Burying a greasy side chain releases ordered water, but burying a polar group costs energy unless it finds a new partner. The site on this target, a secreted protein, posed both problems at once, with aromatic and aliphatic side chains lying among amides and hydroxyls on strands and loops. A 65-residue helical minibinder had to fit that mixed surface.

The target sequence was: MRHIAPITHGIHAGHSTRRTRSTRVTRIVGIATLVVAAAFTGTGTALAQGSGASAAEQKVDGVMVVAGNSCSWTNASTSAAAPDALTVDRTTINAPGGNLACGGGIAATLNNNPAFTFDDAAGTARTDLIDITGRQSFISCRYKATNIVWDRDGVSRKYINRAFTAAKTSGSFLCPGSVTTPAGDASMLFR

The starting binder was: DFSFLERIIEDPRLKRAFEDLIELRKEYKERGFSEEEMRERLREIKERYRLEDATYEEFKEFVTN

Folding the sequences together gives this model.
Amino acid sequence: MRHIAPITHGIHAGHSTRRTRSTRVTRIVGIATLVVAAAFTGTGTALAQGSGASAAEQKVDGVMVVAGNSCSWTNASTSAAAPDALTVDRTTINAPGGNLACGGGIAATLNNNPAFTFDDAAGTARTDLIDITGRQSFISCRYKATNIVWDRDGVSRKYINRAFTAAKTSGSFLCPGSVTTPAGDASMLFR
Amino acid sequence: DFSFLERIIEDPRLKRAFEDLIELRKEYKERGFSEEEMRERLREIKERYRLEDATYEEFKEFVTN
């Protein structure tokens, strides 16, 4: 028979205890029960509050396609967890401390620590500035894009770019004056 | 090796100039040539494509590196 008195308003006090042993021993509950109860009441609350760190790794992974060439990185460090405002540490994106890599013989270097803000109600994120240098062989081109908008992918912490244009700030005459990244060509996963 | 730059250059004139510079670089790497020939060859490219914003040093650096 399993029907127990109904629980009011959803508070579940798990109490359906089972005898672990069916002996004629009188209920010897005091010693073992007291030790377990004291351990939980004395320490559990403090440890539960302090264990929130396992919820966020404070890392970001990214991928971008530019003119048919893929650039990516993993495990870059952030100063906080989304949806708190944060910055990304470029030394954990760029070599040697990071793993930013591009195809096509291109080396990329992030020149700033981008700041991100998140709006969970709108399902968006914003980046203040991406200042980046691309190099192919000895040819170097530097670009700056400001106020980049991202769309959140469902309820995840993956963000997908809206279209944005970066303007050349320095570099070879062979560098185009601007480069446009179409919507969907870049994404980031905040973990 | 320069495929990324070729794809992002949108101006057809600059694209053709870049192709000619790549070929000149290949020729230089194969046989070399004097400073006089370098100046003449780069002047021809600069005039052909009207690349008034670029200096001789920029062209020479591309060809020789």
């Amino acid at each position: 028979m399993r029907h127990i008195a109904p629980i009011t308003h959803g508070i579940h006090a798990g109490h359906s205890t089972r005898r672990t042993r069916s002996t004629r021993v009188t209920r010897i509950v005091g010693i073992a029960t007291l030790v377990v109860a004291a351990a939980f009441t004395g320490t559990g609350t403090a440890l539960a509050q302090g264990s929130g760190a396992s919820a966020a790794e404070q890392k970001v992974d990214g991928v971008m396609v530019v003119a048919g060439n893929s650039c990516s990185w993993t495990n870059a460090s952030t100063s906080a967890a989304a949806p708190d405002a944060l910055t990304v540490d470029r030394t954990t994106i760029n070599a040697p401390g990071g793993n930013l890599a591009c195809g096509g013989g291109i080396a990329a270097t992030l020149n700033n620590n981008p700041a991100f803000t998140f709006d969970d109600a709108a399902g968006t994120a914003r980046t203040d500035l991406i200042d980046i240098t691309g190099r192919q062989s000895f040819i170097s081109c530097r670009y700056k894009a400001t106020n980049i908008v991202w769309d959140r992918d469902g309820v995840s912490r993956k963000y997908i770019n809206r279209a944005f244009t970066a303007a050349k700030t320095s570099g070879s005459f062979l560098c185009p004056g601007s480069v446009t990244t179409p919507a969907g060509d870049a994404s980031m996963l905040f973990r | 090796d320069f495929s990324f730059l070729e794809r992002i250059i949108e101006d057809p004139r600059l694209k053709r100039a870049f192709e000619d510079l790549i070929e000149l670089r290949k020729e230089y790497k194969e046989r070399g040539f004097s400073e006089e020939e370098m100046r003449e060859r780069l002047r021809e490219i600069k005039e052909r494509y009207r690349l008034e914003d670029a200096t001789y040093e920029e062209f020479k650096e591309f060809v020789t590196n």

Every structure and effect on binding here was computed, not measured, and reflects how a predictive model judged the interface. Each mutant carried swaps in the binder and was compared with the working design, the best found up to that point.

The first mutant combined R25V and F62M. Binder Arg25, in helix 2, had no steady target contact, while Phe62, in helix 4, lay against target Phe138 and Ile139. The pair was predicted to make a looser binder, and no reliable binding arrangement emerged. Flexible methionine may have replaced the flat ring poorly, although valine could also have weakened its helix.

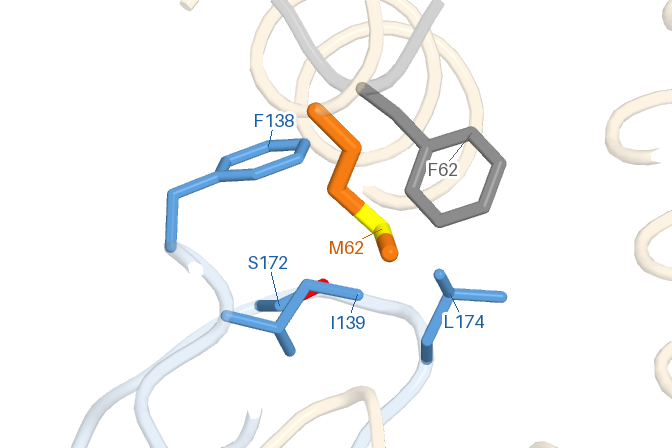
F62M is shown near target Phe138, Ile139 and Leu174, with the old side chain gray, the new one orange and target residues blue. Dashes in these pictures mark polar contacts in a single prediction; only those that persist from model to model count as bonds in the text.

F2N and L21F came next. Phe2, in the binder's opening loop, rested on target Ser137, and Leu21, in helix 2, grazed target Phe173. This form was expected to grip less tightly, and its position on the target was uncertain. Either the lost ring at position 2 or the added bulk at 21 could have been responsible.

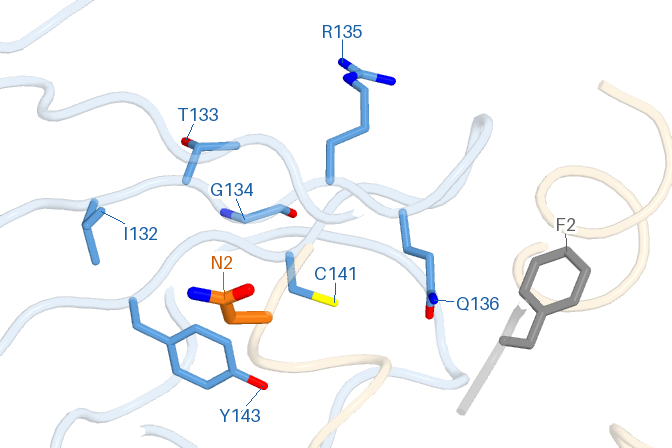
F2N is shown near target Arg135, Gln136 and Tyr143.

F18D and L21Q both altered helix 2, where Phe18 contacted target Leu174 and Leu21 brushed target Phe173. Put simply, the binder was predicted to stick less tightly. The model could not place it with confidence, plausibly because a carboxylate and an amide are costly to strip of water beside a greasy patch.

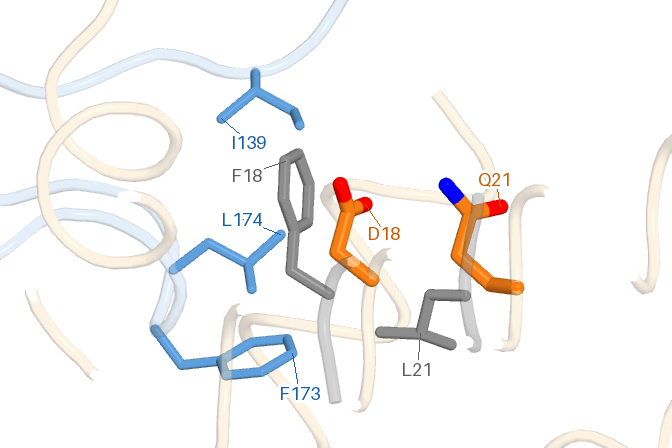
F18D and L21Q are shown with target Ile139, Phe173 and Leu174.

R25K was then paired with N65I. Arg25 had no lasting partner on the target, whereas the binder's terminal Asn65 leaned on target Phe138. This mutant was a weaker binder by prediction, with no trustworthy complex to inspect. Lysine preserved the charge, making isoleucine the larger chemical change, but the pairing could not separate their effects.

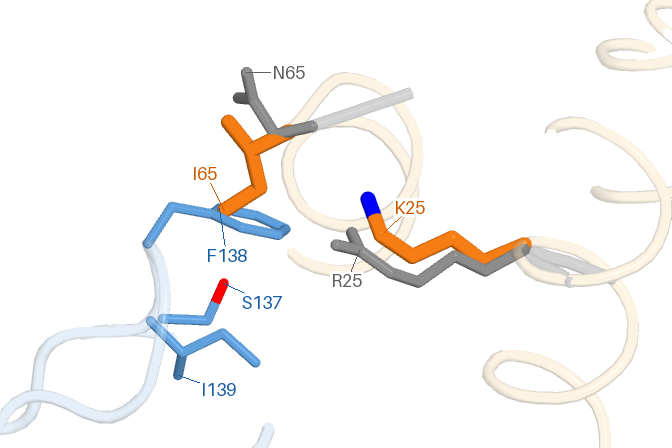
N65I and R25K are shown with target Ser137, Phe138 and Ile139.

E6Y and I8L changed helix 1, in which Glu6 made no steady target contact and Ile8 touched target Pro176. In silico, affinity improved, and this mutant became the working design. Leu8 reached target Ala67 and Val179 as well as Pro176, while Tyr6 found no regular partner. Elsewhere, binder Leu5 gained target Leu174, and Leu21 settled onto target Phe173. Leucine branches farther from the backbone than isoleucine and may have filled this nonpolar patch better, though neither swap was tested alone.

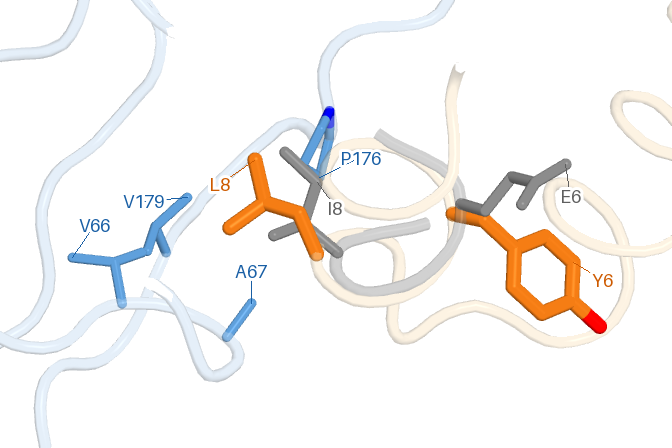
I8L and E6Y are shown with target Val66, Ala67, Pro176 and Val179.

N65M, a single swap, replaced the terminal amide beside target Phe138. It was predicted to make a far looser binder than the working design, and the model found no convincing placement. A greasy neighbor evidently did not guarantee that a greasier side chain would help; the exposed chain end may have suited a small polar residue.

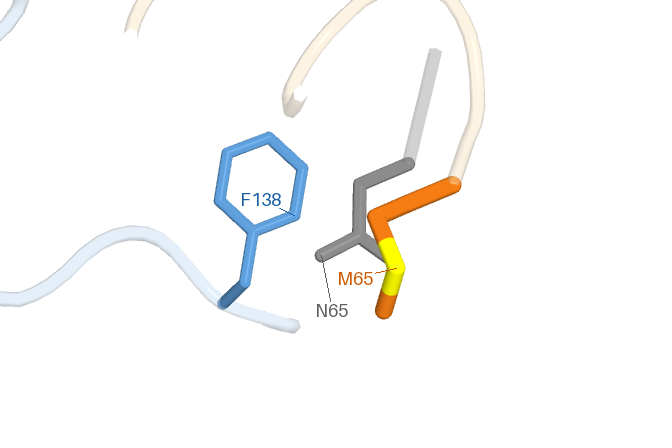
N65M is shown beside target Phe138.

L5Y and F18L followed. Leu5, in helix 1, lay against target Ile139 and Leu174, and Phe18 also touched Leu174. The resulting form was modelled as gripping less tightly. Tyr5 packed against target Gln136 and Ile139 and hydrogen-bonded to their backbones, but lost Leu174. Leu18 kept its contact, while binder Phe4 lost target Asn69. The new hydrogen bonds may not have repaid the disturbed packing.

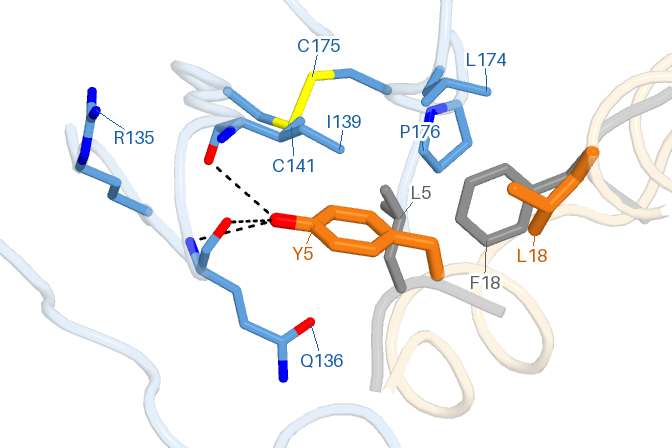
L5Y and F18L are shown with target Gln136, Ile139, Leu174 and Pro176.

F59Y and F62P altered helix 4. Phe59 met target Phe173, and Phe62 by now spanned target Phe138, Ile139 and Leu174. Together the swaps were expected to make the binder stick much less tightly, and its docking became uncertain. Proline removes both the aromatic ring and a backbone hydrogen-bond donor, so it could have distorted the helix, although the added hydroxyl at 59 was not cleared of blame.

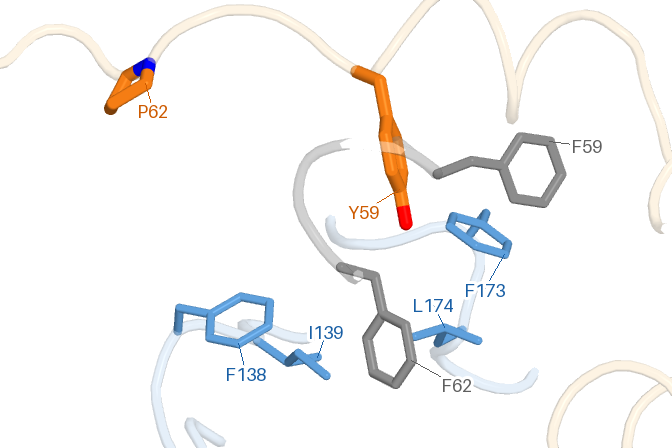
F59Y and F62P are shown with target Phe138, Ile139, Phe173 and Leu174.

F18L was then made alone, replacing the ring that lay on target Leu174. This mutant was a stronger binder in the calculations and became the working design. Leu18 touched the same partner, so the contacts did not explain the gain; a smaller side chain that remained nonpolar may simply have fitted more easily. The result also pointed to L5Y as the liability in the earlier pair.

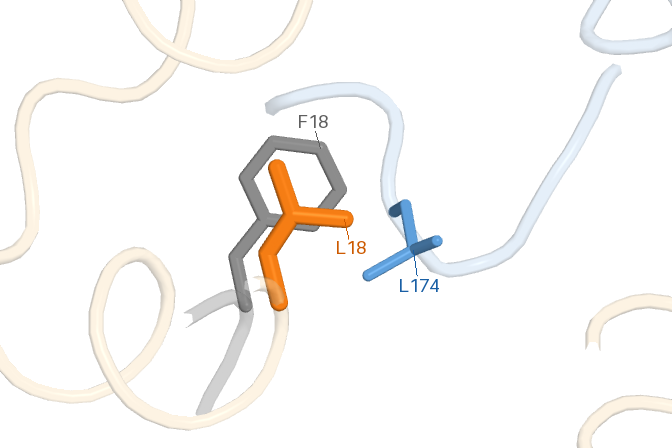
F18L is shown beside target Leu174.

F4L and F62L exchanged two rings for leucines. Phe4, in helix 1, nestled among target Val66, Ala67, Asn69 and Ile106 and made a backbone hydrogen bond to Gln136, while Phe62 covered target Phe138, Ile139 and Leu174. Computed affinity declined sharply, and no dependable structure resulted. Leucine preserved the greasiness but perhaps not the breadth needed at one or both sites.

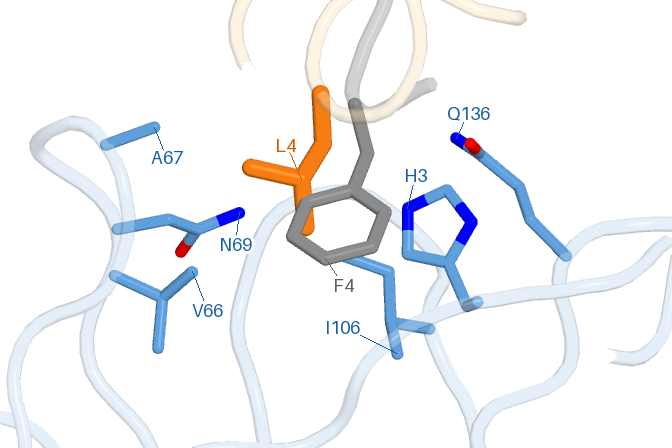
F4L is shown with target Val66, Ala67, Asn69, Ile106 and Gln136.

N65I by itself revisited the residue resting on target Phe138. It was predicted to make a far looser binder. Ile65 still touched Phe138, but the binder shifted on the target. As with methionine, a nonpolar replacement seemed to suit the terminus poorly, and this swap may have accounted for the earlier loss alongside R25K.

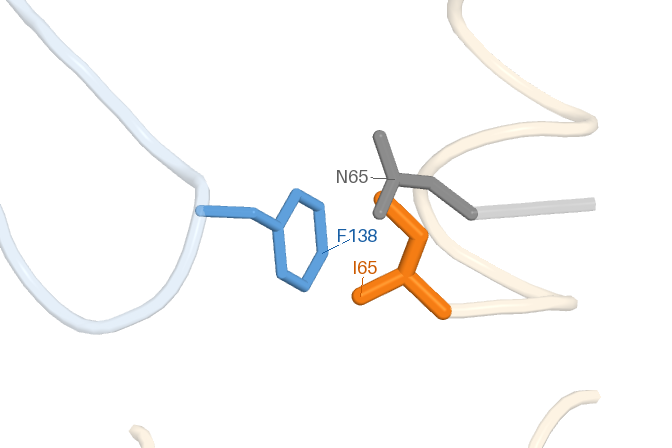
N65I is shown beside target Phe138.

F4T and I9F changed Phe4, seated among target Val66, Ala67, Asn69 and Ile106, and the loop residue Ile9, which contacted target Pro176. This form was expected to grip much less tightly, and the model could not settle on an arrangement. Small, polar threonine probably left the ring's space unfilled, though Phe9 might also have crowded its neighbors.

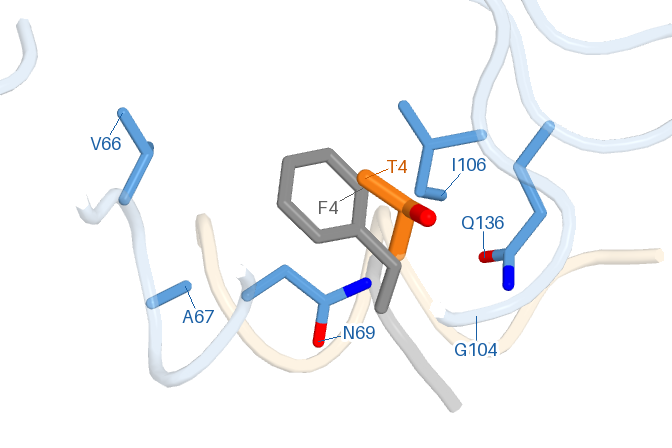
F4T is shown with target Val66, Ala67, Asn69 and Ile106.

R25P was combined with E58R. Arg25 now just brushed target Phe138, and Glu58, in helix 4, lay along target Phe173. In short, the binder was predicted to stick far less tightly, with no credible complex. A proline within helix 2 could have disrupted the fold, and the charge reversal at 58 could have upset the interface.

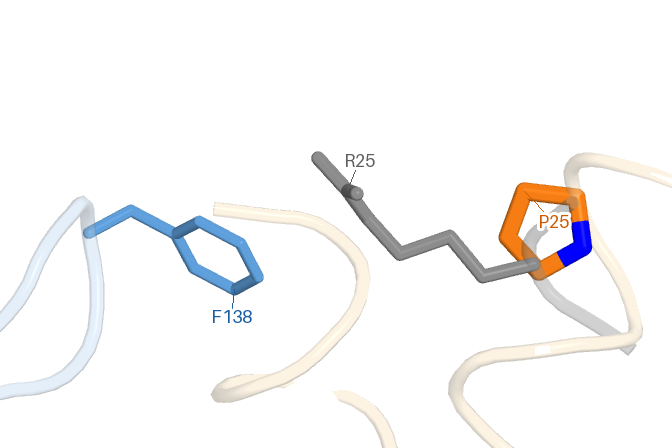
R25P is shown near target Phe138.

S3E and L42Y involved Ser3 of helix 1, which skimmed target Gln136, and Leu42 of helix 3, which had no steady target contact. The mutant was a stronger binder by prediction and became the working design. Glu3 still only skimmed Gln136, and Tyr42 formed no lasting contact. Binder Leu21 gained target Leu174, while Phe59 lost target Phe173. Any benefit was probably indirect, perhaps from glutamate stabilizing the start of its helix or tyrosine adjusting the packing between helices.

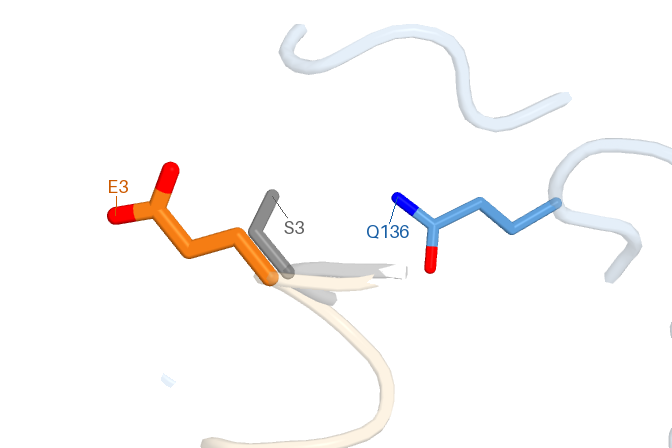
S3E is shown near target Gln136.

F4L was next paired with F62Y. Phe4 still occupied the site formed by target Val66, Ala67, Asn69 and Ile106, and Phe62 still met target Phe138, Ile139 and Leu174. In silico, affinity fell steeply, and the binding arrangement was unresolved. Keeping a ring at 62 was therefore not enough: leucine may have underfilled the first site, or tyrosine's hydroxyl may have been unwelcome in the second.

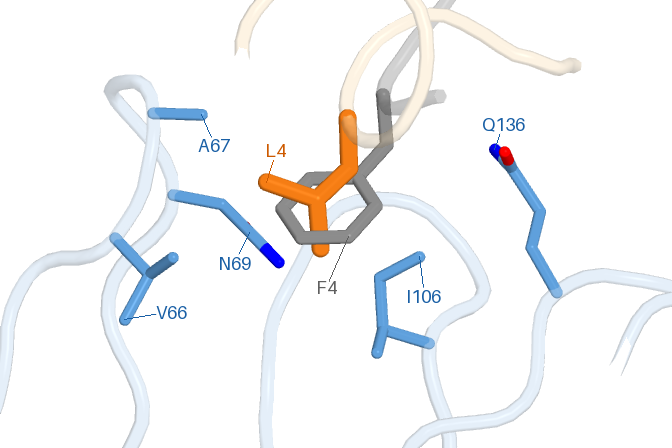
F4L is shown with target Val66, Ala67, Asn69, Ile106 and Gln136.

E44Q and I45F changed neighbors in helix 3, neither of which steadily touched the target. The pair was predicted to make a tighter binder and was kept. Gln44 remained without a partner, but Phe45 reached target Phe173, as did binder Asp53. The larger ring plausibly bridged a gap that isoleucine could not, although removing the charge at 44 may have contributed.

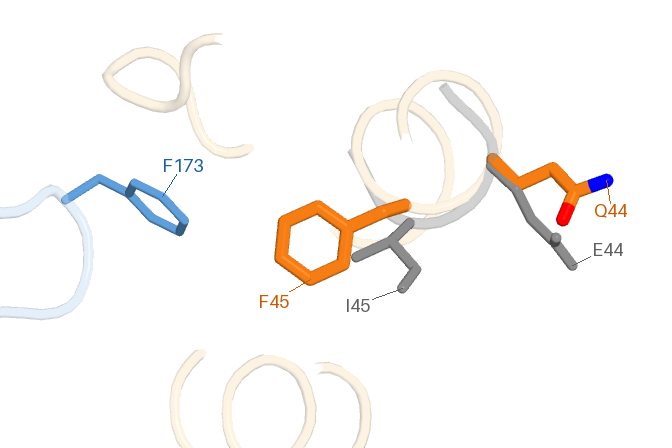
I45F and E44Q are shown with target Phe173.

That mutant was the best overall, carrying S3E, E6Y, I8L, F18L, L42Y, E44Q and I45F. It was predicted to bind far better than the starting design, with a confidently modelled interface.

Its sequence was: DFEFLYRLIEDPRLKRALEDLIELRKEYKERGFSEEEMRERYRQFKERYRLEDATYEEFKEFVTN

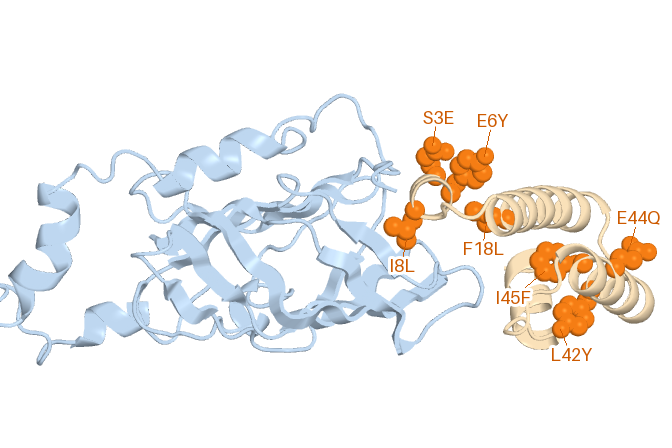
The final complex is shown with the target pale blue, the binder pale orange and side chains that differ from the start as orange spheres.

For this target, the predictions favored broad nonpolar coverage, with shape mattering as well as greasiness. They favored phenylalanine at binder position 4, against target Val66, Ala67, Asn69 and Ile106, and at 62, against target Phe138, Ile139 and Leu174, although both were only ever changed alongside another residue. Leucines at 5, 18 and 21 gathered around target Leu174, and Leu8 covered target Ala67, Pro176 and Val179. Target Phe173 was enclosed by binder residues including Leu21, Phe45 and Glu58. Polar contacts accompanied this packing, with backbone hydrogen bonds linking binder Asp1 and Leu5 to target Gln136, and Glu58 bonding to target Ser172 and the backbone of Phe173.

The clearest single-swap preferences were for leucine over phenylalanine at 18, and asparagine over methionine or isoleucine at 65. With less certainty, the predictions favored avoiding tyrosine at 5, polar groups at 18 and 21, prolines within the helices, and the loss of either phenylalanine at 4 or 62.